# Mutations in an antibody Fv modelled against a DUF4111 domain-containing protein

The target is a DUF4111 domain-containing protein from Pseudomonadota.

Target sequence: MSVKNGRITTLARIWRTVETDTISSKPAAASWSIKQLPQEYILVMHRAKAICIGEEKEYWDDIKALIKPCADFISDKINFKLARINLSENTYKSINMLNE

Starting Fv, numbered sequentially along each chain: VH: QVQLVQSGGEVKKPGASVKVSCKASGYNFTSYVISWVRQAPGQGLEWMGWIYPKDGDTNYEQKFQGRVTMTTDTSTGTAYMELRSLTSDDTAVYYCARGLGKINSLLPLFDFAVWGQGTTVTVSS VL: DIQLTQSPDSLAVSLGERATINCKSSQSLLGSATKKNSLAWYQQKPGQPPKLLIYWASTLVSGVPDRFSGSGSGTDFTLTISSLQAEDVAVYYCQQSYKFPLTFGGGTKVDIK

All structures and outcomes described here come from computation, and none from experiment.

## CDR-L3 and the heavy-chain contacts with target H46

Modelling suggests that, with heavy-chain Y52F and light-chain Y98L, the binder loses much of its affinity. In the template, here the starting design, Y52 rests against target H46, while Y98 covers target P38 and forms a backbone-to-backbone hydrogen bond with target Q39. The mutant cannot be placed reliably, and neither mutation can be singled out.

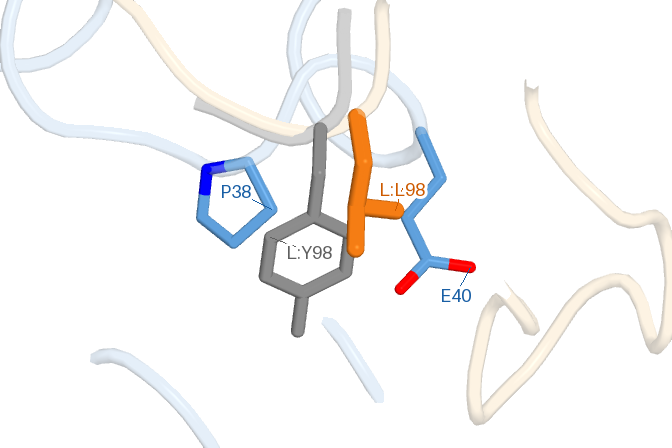
Light-chain Y98L beside target P38 and E40, with the old side chain gray, the new one orange and target residues blue. Each close-up shows one of several predicted models, with close polar atoms joined by dashes; the text goes by what most predictions agree on, which may be fewer bonds.

The light-chain S97E variant is predicted to bind far worse. S97 hydrogen-bonds to target Q39 through both backbone and side chain. The mutant's binding mode is uncertain, but a longer, charged glutamate may fit poorly where a small hydroxyl serves.

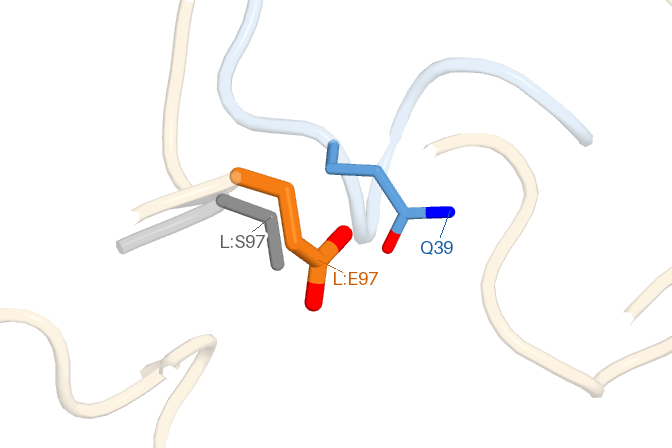
Light-chain S97E beside target Q39.

The modelled interaction with the light-chain S97Q variant suffers, again without a dependable structure. Glutamine has the length of glutamate but no charge, which suggests that size alone can disturb the pairing with target Q39.

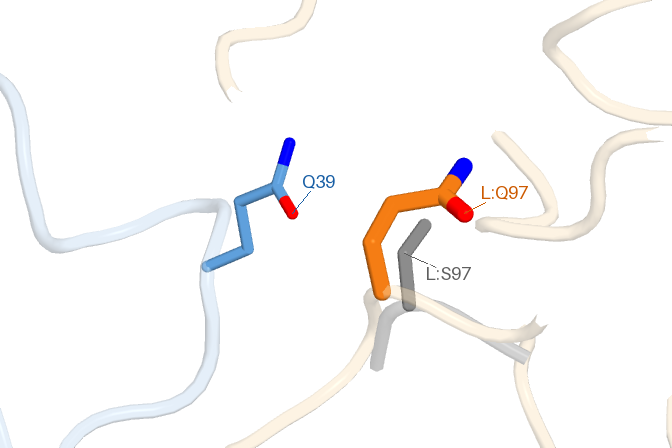
Light-chain S97Q beside target Q39.

For predicted binding, heavy-chain I103L with light-chain S97N is detrimental. The pair reshapes the side chain lying against target H46 and enlarges the one bonded to target Q39. The resulting complex is too uncertain to show which matters.

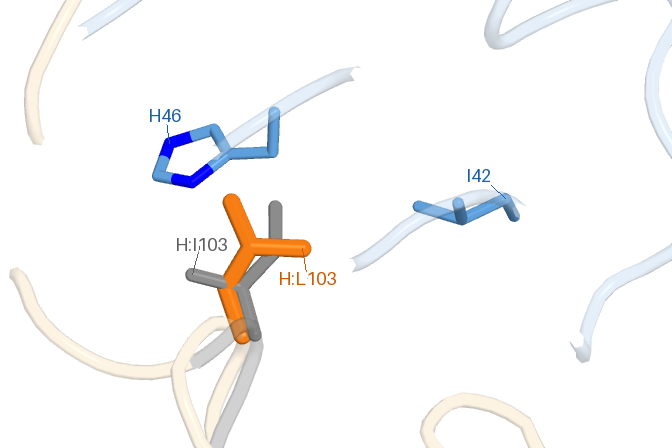
Heavy-chain I103L beside target I42 and H46.

Upon light-chain F100P, the binder gains predicted affinity. F100 packs against target K35 and I42, whereas proline only grazes target K35 and L37, and heavy-chain F110 now reaches I42. Proline may stiffen CDR-L3 while leaving room for that neighbouring ring. This mutant becomes the template.

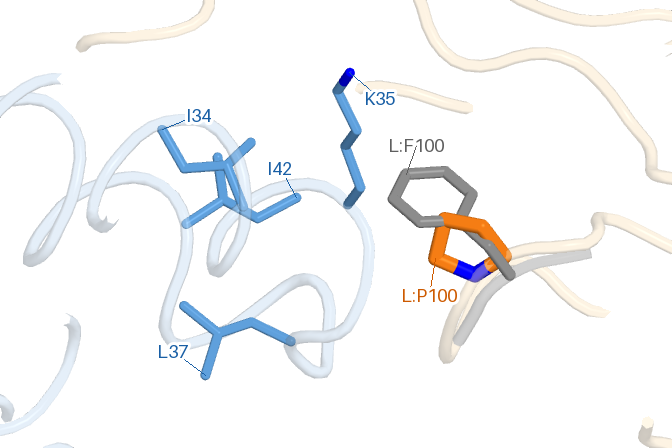
Light-chain F100P beside target I34, K35, L37 and I42.

The light-chain Y98T variant is expected to bind about as well as the template. Threonine gives up the packing on target P38 but keeps the backbone bond to target Q39, and heavy-chain K54 gains a salt bridge with target E55. The ring appears dispensable here, although the template retains Y98.

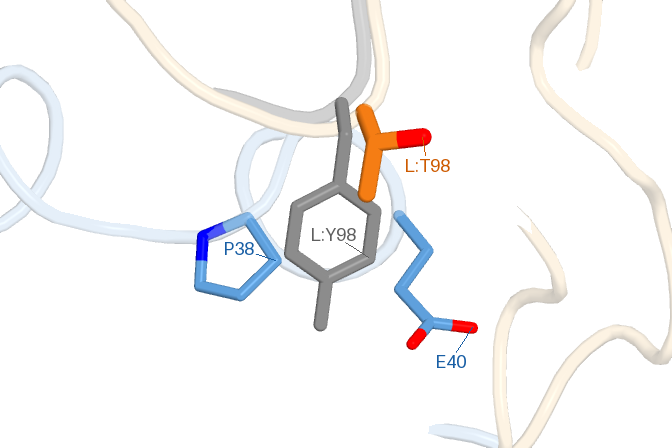
Light-chain Y98T beside target P38 and E40.

## The heavy-chain loops

The computed interaction with the heavy-chain N59W variant suffers. Tryptophan packs on target K35, as asparagine does, and adds a hydrogen bond to its backbone. These contacts do not explain the decline, and N59 stays.

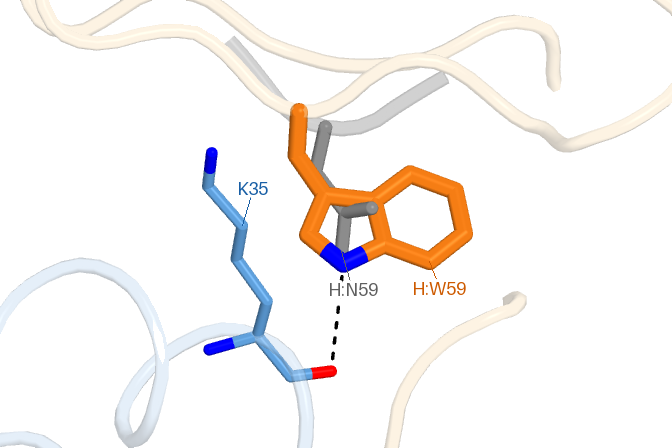
Heavy-chain N59W beside target K35.

As far as modelled binding goes, heavy-chain S105Y is detrimental. Both residues merely brush target L43, and the backbone of heavy-chain F110 loses its hydrogen bond to target Q39. The added bulk may disturb CDR-H3 without supplying useful packing.

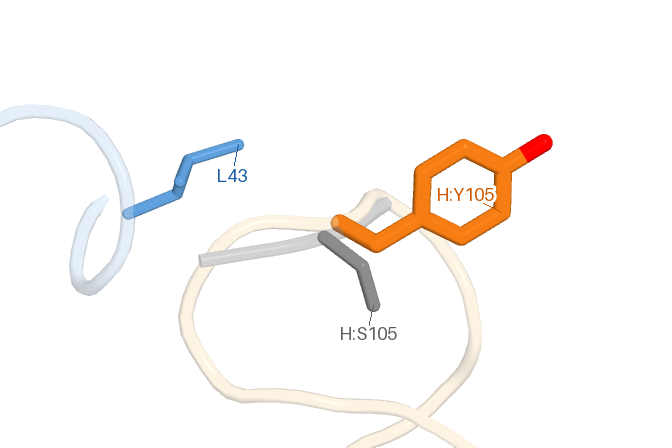
Heavy-chain S105Y beside target L43.

Modelling suggests that, upon heavy-chain F110R, the binder loses affinity. Arginine keeps the contact with target I42 but trades the packing and backbone bond at target Q39 for hydrogen bonds to the backbone of target I34 and L37. The heavy-chain K54 salt bridge appears, but heavy-chain W50 leaves target I34, and light-chain S32 and S97 lose bonds to target Y41 and Q39, respectively. A charged side chain seems to unsettle this partly hydrophobic site.

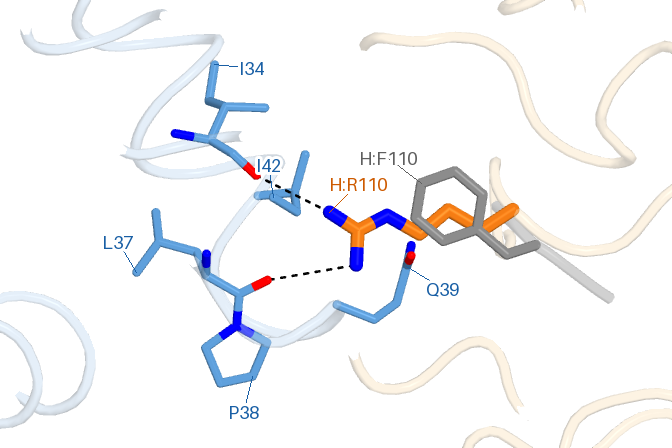
Heavy-chain F110R beside target I34, L37, P38, Q39 and I42.

## CDR-L3 and CDR-H3 along target P38 to H46

The light-chain Y98W variant is predicted to bind worse. Tryptophan preserves the contacts of tyrosine and extends to target E40, while heavy-chain W50 gains packing on target K35 and light-chain S38 a bond to target Q39. However, heavy-chain F110 and light-chain S32 and A33 lose hydrogen bonds to target Q39, Y41 and E40, respectively, and light-chain K99 approaches the like-charged target K77. The larger ring probably displaces its neighbours.

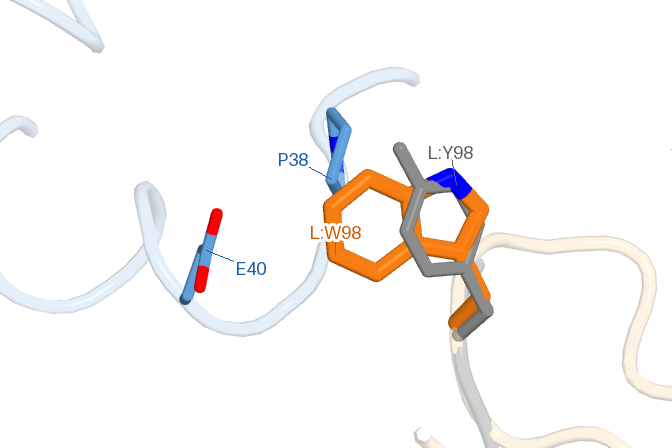
Light-chain Y98W beside target P38 and E40.

The modelled interaction with the heavy-chain I103Y variant is essentially unaffected. Tyrosine lies against target I42 and H46, as isoleucine does in the template, although heavy-chain F110 loses its backbone bond to target Q39. The site apparently accepts a ring without rewarding it, and I103 is kept.

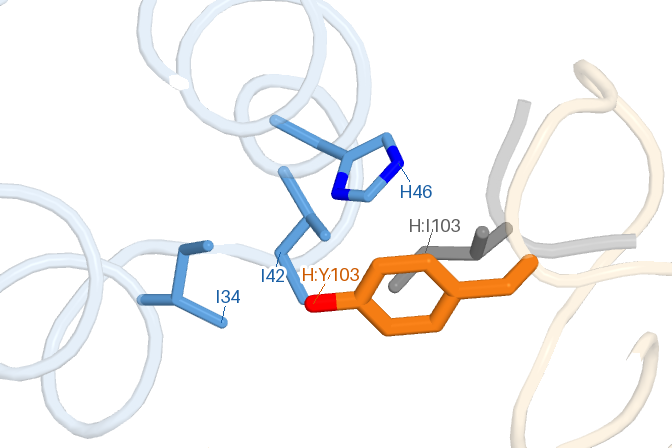
Heavy-chain I103Y beside target I34, I42 and H46.

For predicted binding, heavy-chain S105N/F110L is neutral. Asparagine, like serine, scarcely meets target L43. Leucine holds both the packing and the backbone bond at target Q39 but falls short of target I42. A smaller hydrophobic residue thus seems tolerable at 110, at least in this pairing. Neither mutation is carried forward.

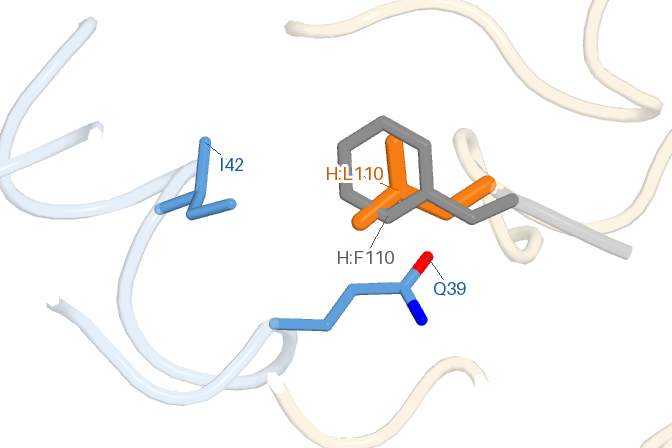
Heavy-chain F110L beside target Q39 and I42.

Upon light-chain K99L, the binder gains substantially in predicted affinity. Lysine only skims target L37 and P38, whereas leucine packs on P38. Heavy-chain W50 also gains contact with target K35, and heavy-chain K54 pairs with target E55. That salt bridge also occurs in mutants that bring no benefit, so the likelier cause is a nonpolar side chain replacing a charge beside the proline ring. K99L joins F100P in the template.

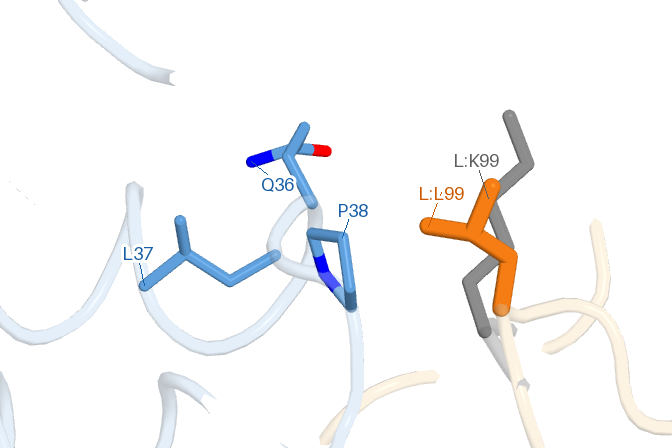
Light-chain K99L beside target Q36, L37 and P38.

The heavy-chain L109I variant is expected to bind about as well as the template. Isoleucine keeps the backbone bond to target Q39 and the packing on target I42. It adds contact with Q39, and heavy-chain I103 gains contact with I42. The two isomers appear interchangeable, and L109 stays.

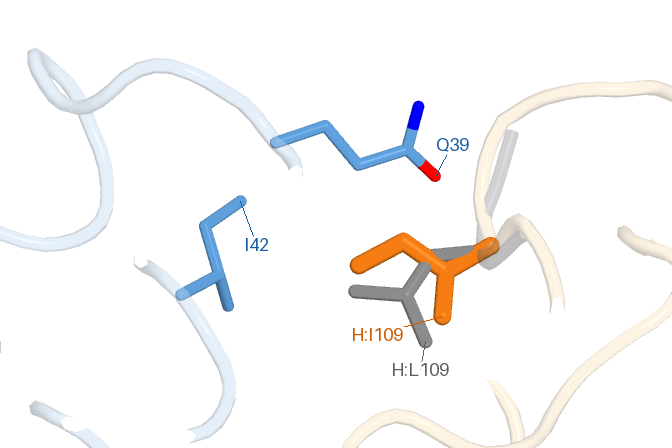
Heavy-chain L109I beside target Q39 and I42.

The computed interaction with the variant carrying heavy-chain S105A and light-chain P100I suffers severely. Position 105 remains marginal to target L43, and isoleucine at 100 grazes target K35 but no longer L37. Heavy-chain D57 exchanges its salt bridge with target K35 for a hydrogen bond to target S31. Losing that bridge or the constraint of proline could be responsible, but the two mutations cannot be separated.

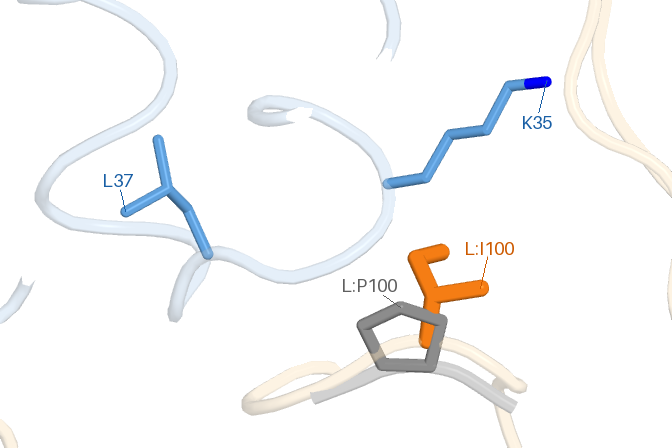
Light-chain P100I beside target K35 and L37.

## CDR-L1 and its neighbours at target Q39 and E40

As far as modelled binding goes, heavy-chain I103M with light-chain S38Y is beneficial. Methionine maintains the packing on target H46, and tyrosine lies against target Q39 and E40, where serine hardly reaches Q39. Light-chain Y98 gains packing and a hydrogen bond with E40, and heavy-chain L106 reaches target I63. Heavy-chain F110 and light-chain S32 and T34 lose hydrogen bonds to target Q39, Y41 and E40, respectively. Broader packing may outweigh these losses, although neither mutation is tested alone. Both enter the template.

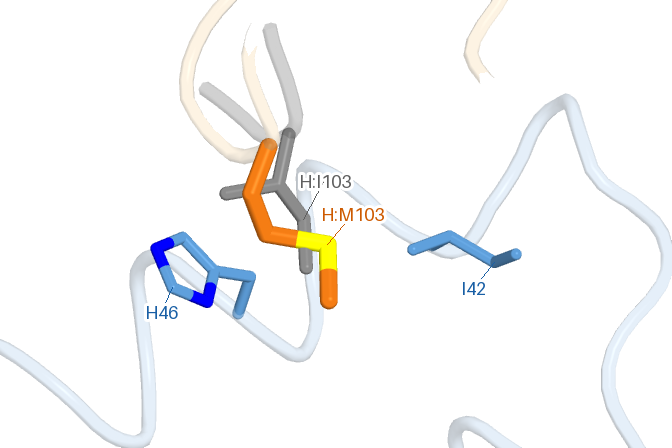
Heavy-chain I103M beside target I42 and H46.

Modelling suggests that, upon light-chain Y38H/S97R, the binder loses much of its affinity. Histidine contacts target E40 but no longer Q39. Arginine packs on Q39 and hydrogen-bonds to it, but the backbone bond of S97 is gone. Light-chain T34 regains a bond to E40 while leaving target L66, light-chain Y98 loses its bond to E40, and heavy-chain F110 leaves target I42. The result agrees with limited room at 97, though Y38H may contribute. The template is unchanged.

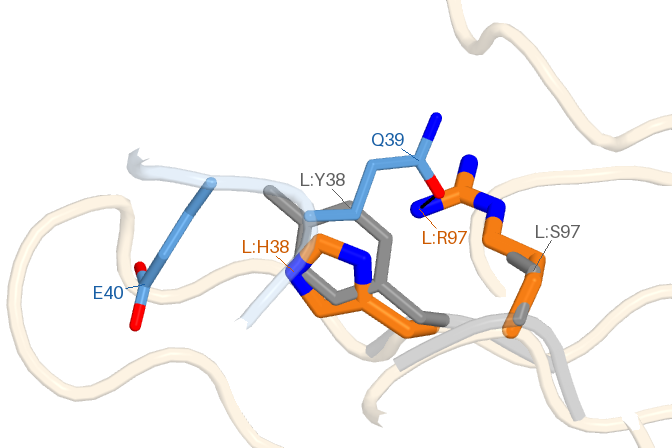
Light-chain Y38H/S97R beside target Q39 and E40.

## The final design

The best design combines heavy-chain I103M with light-chain S38Y/K99L/F100P. It has a confidently modelled interface and is predicted to bind far better than the starting Fv.

Final sequence: VH: QVQLVQSGGEVKKPGASVKVSCKASGYNFTSYVISWVRQAPGQGLEWMGWIYPKDGDTNYEQKFQGRVTMTTDTSTGTAYMELRSLTSDDTAVYYCARGLGKMNSLLPLFDFAVWGQGTTVTVSS VL: DIQLTQSPDSLAVSLGERATINCKSSQSLLGSATKKNYLAWYQQKPGQPPKLLIYWASTLVSGVPDRFSGSGSGTDFTLTISSLQAEDVAVYYCQQSYLPPLTFGGGTKVDIK

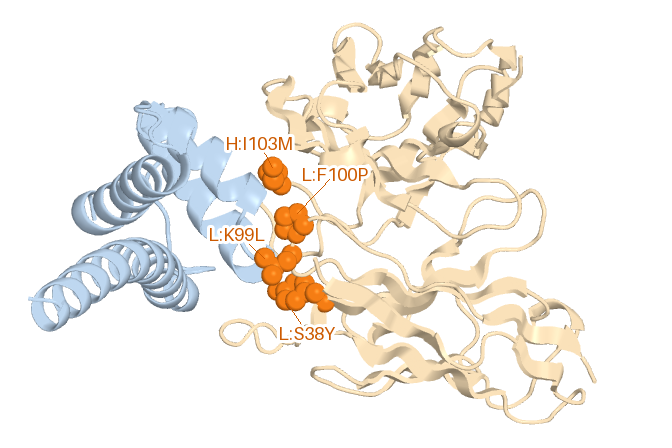
The final complex, with the target pale blue, the binder pale orange and side chains that differ from the start shown as orange spheres.

## What the target wants from a binder

The predictions favor a close fit around target P38 to I42, centred on Q39. The backbones of light-chain S97 and Y98 and heavy-chain L109 hydrogen-bond to Q39, while the backbone of light-chain residues 32 to 34 engages target E40. Light-chain 97 is best left as serine, since every mutant with a larger residue there fares worse.

Around these bonds, the predictions favor leucine at light-chain 99, against target P38, and proline at light-chain 100. Tyrosine at light-chain 38 suits Q39 and E40, with the caveat that its benefit is shared with heavy-chain M103. Light-chain 98 accepts tyrosine or threonine. In the heavy chain, positions 103, 109 and 110 suit largely hydrophobic side chains along target I42 and H46, with some freedom of shape.

In CDR-H2, heavy-chain K54, D55 and D57 complement the charges of target E55, K49 and K35, respectively, while W50 covers target I34 and K35, and Y52 meets H46. None of these is mutated alone, so their individual importance is unknown.

The predictions disfavor tryptophan at heavy-chain 59 or light-chain 98, tyrosine at heavy-chain 105, and positive charge at heavy-chain 110 or light-chain 99. A new contact is not enough in itself, and added bulk should be judged by what it does to the neighbouring contacts.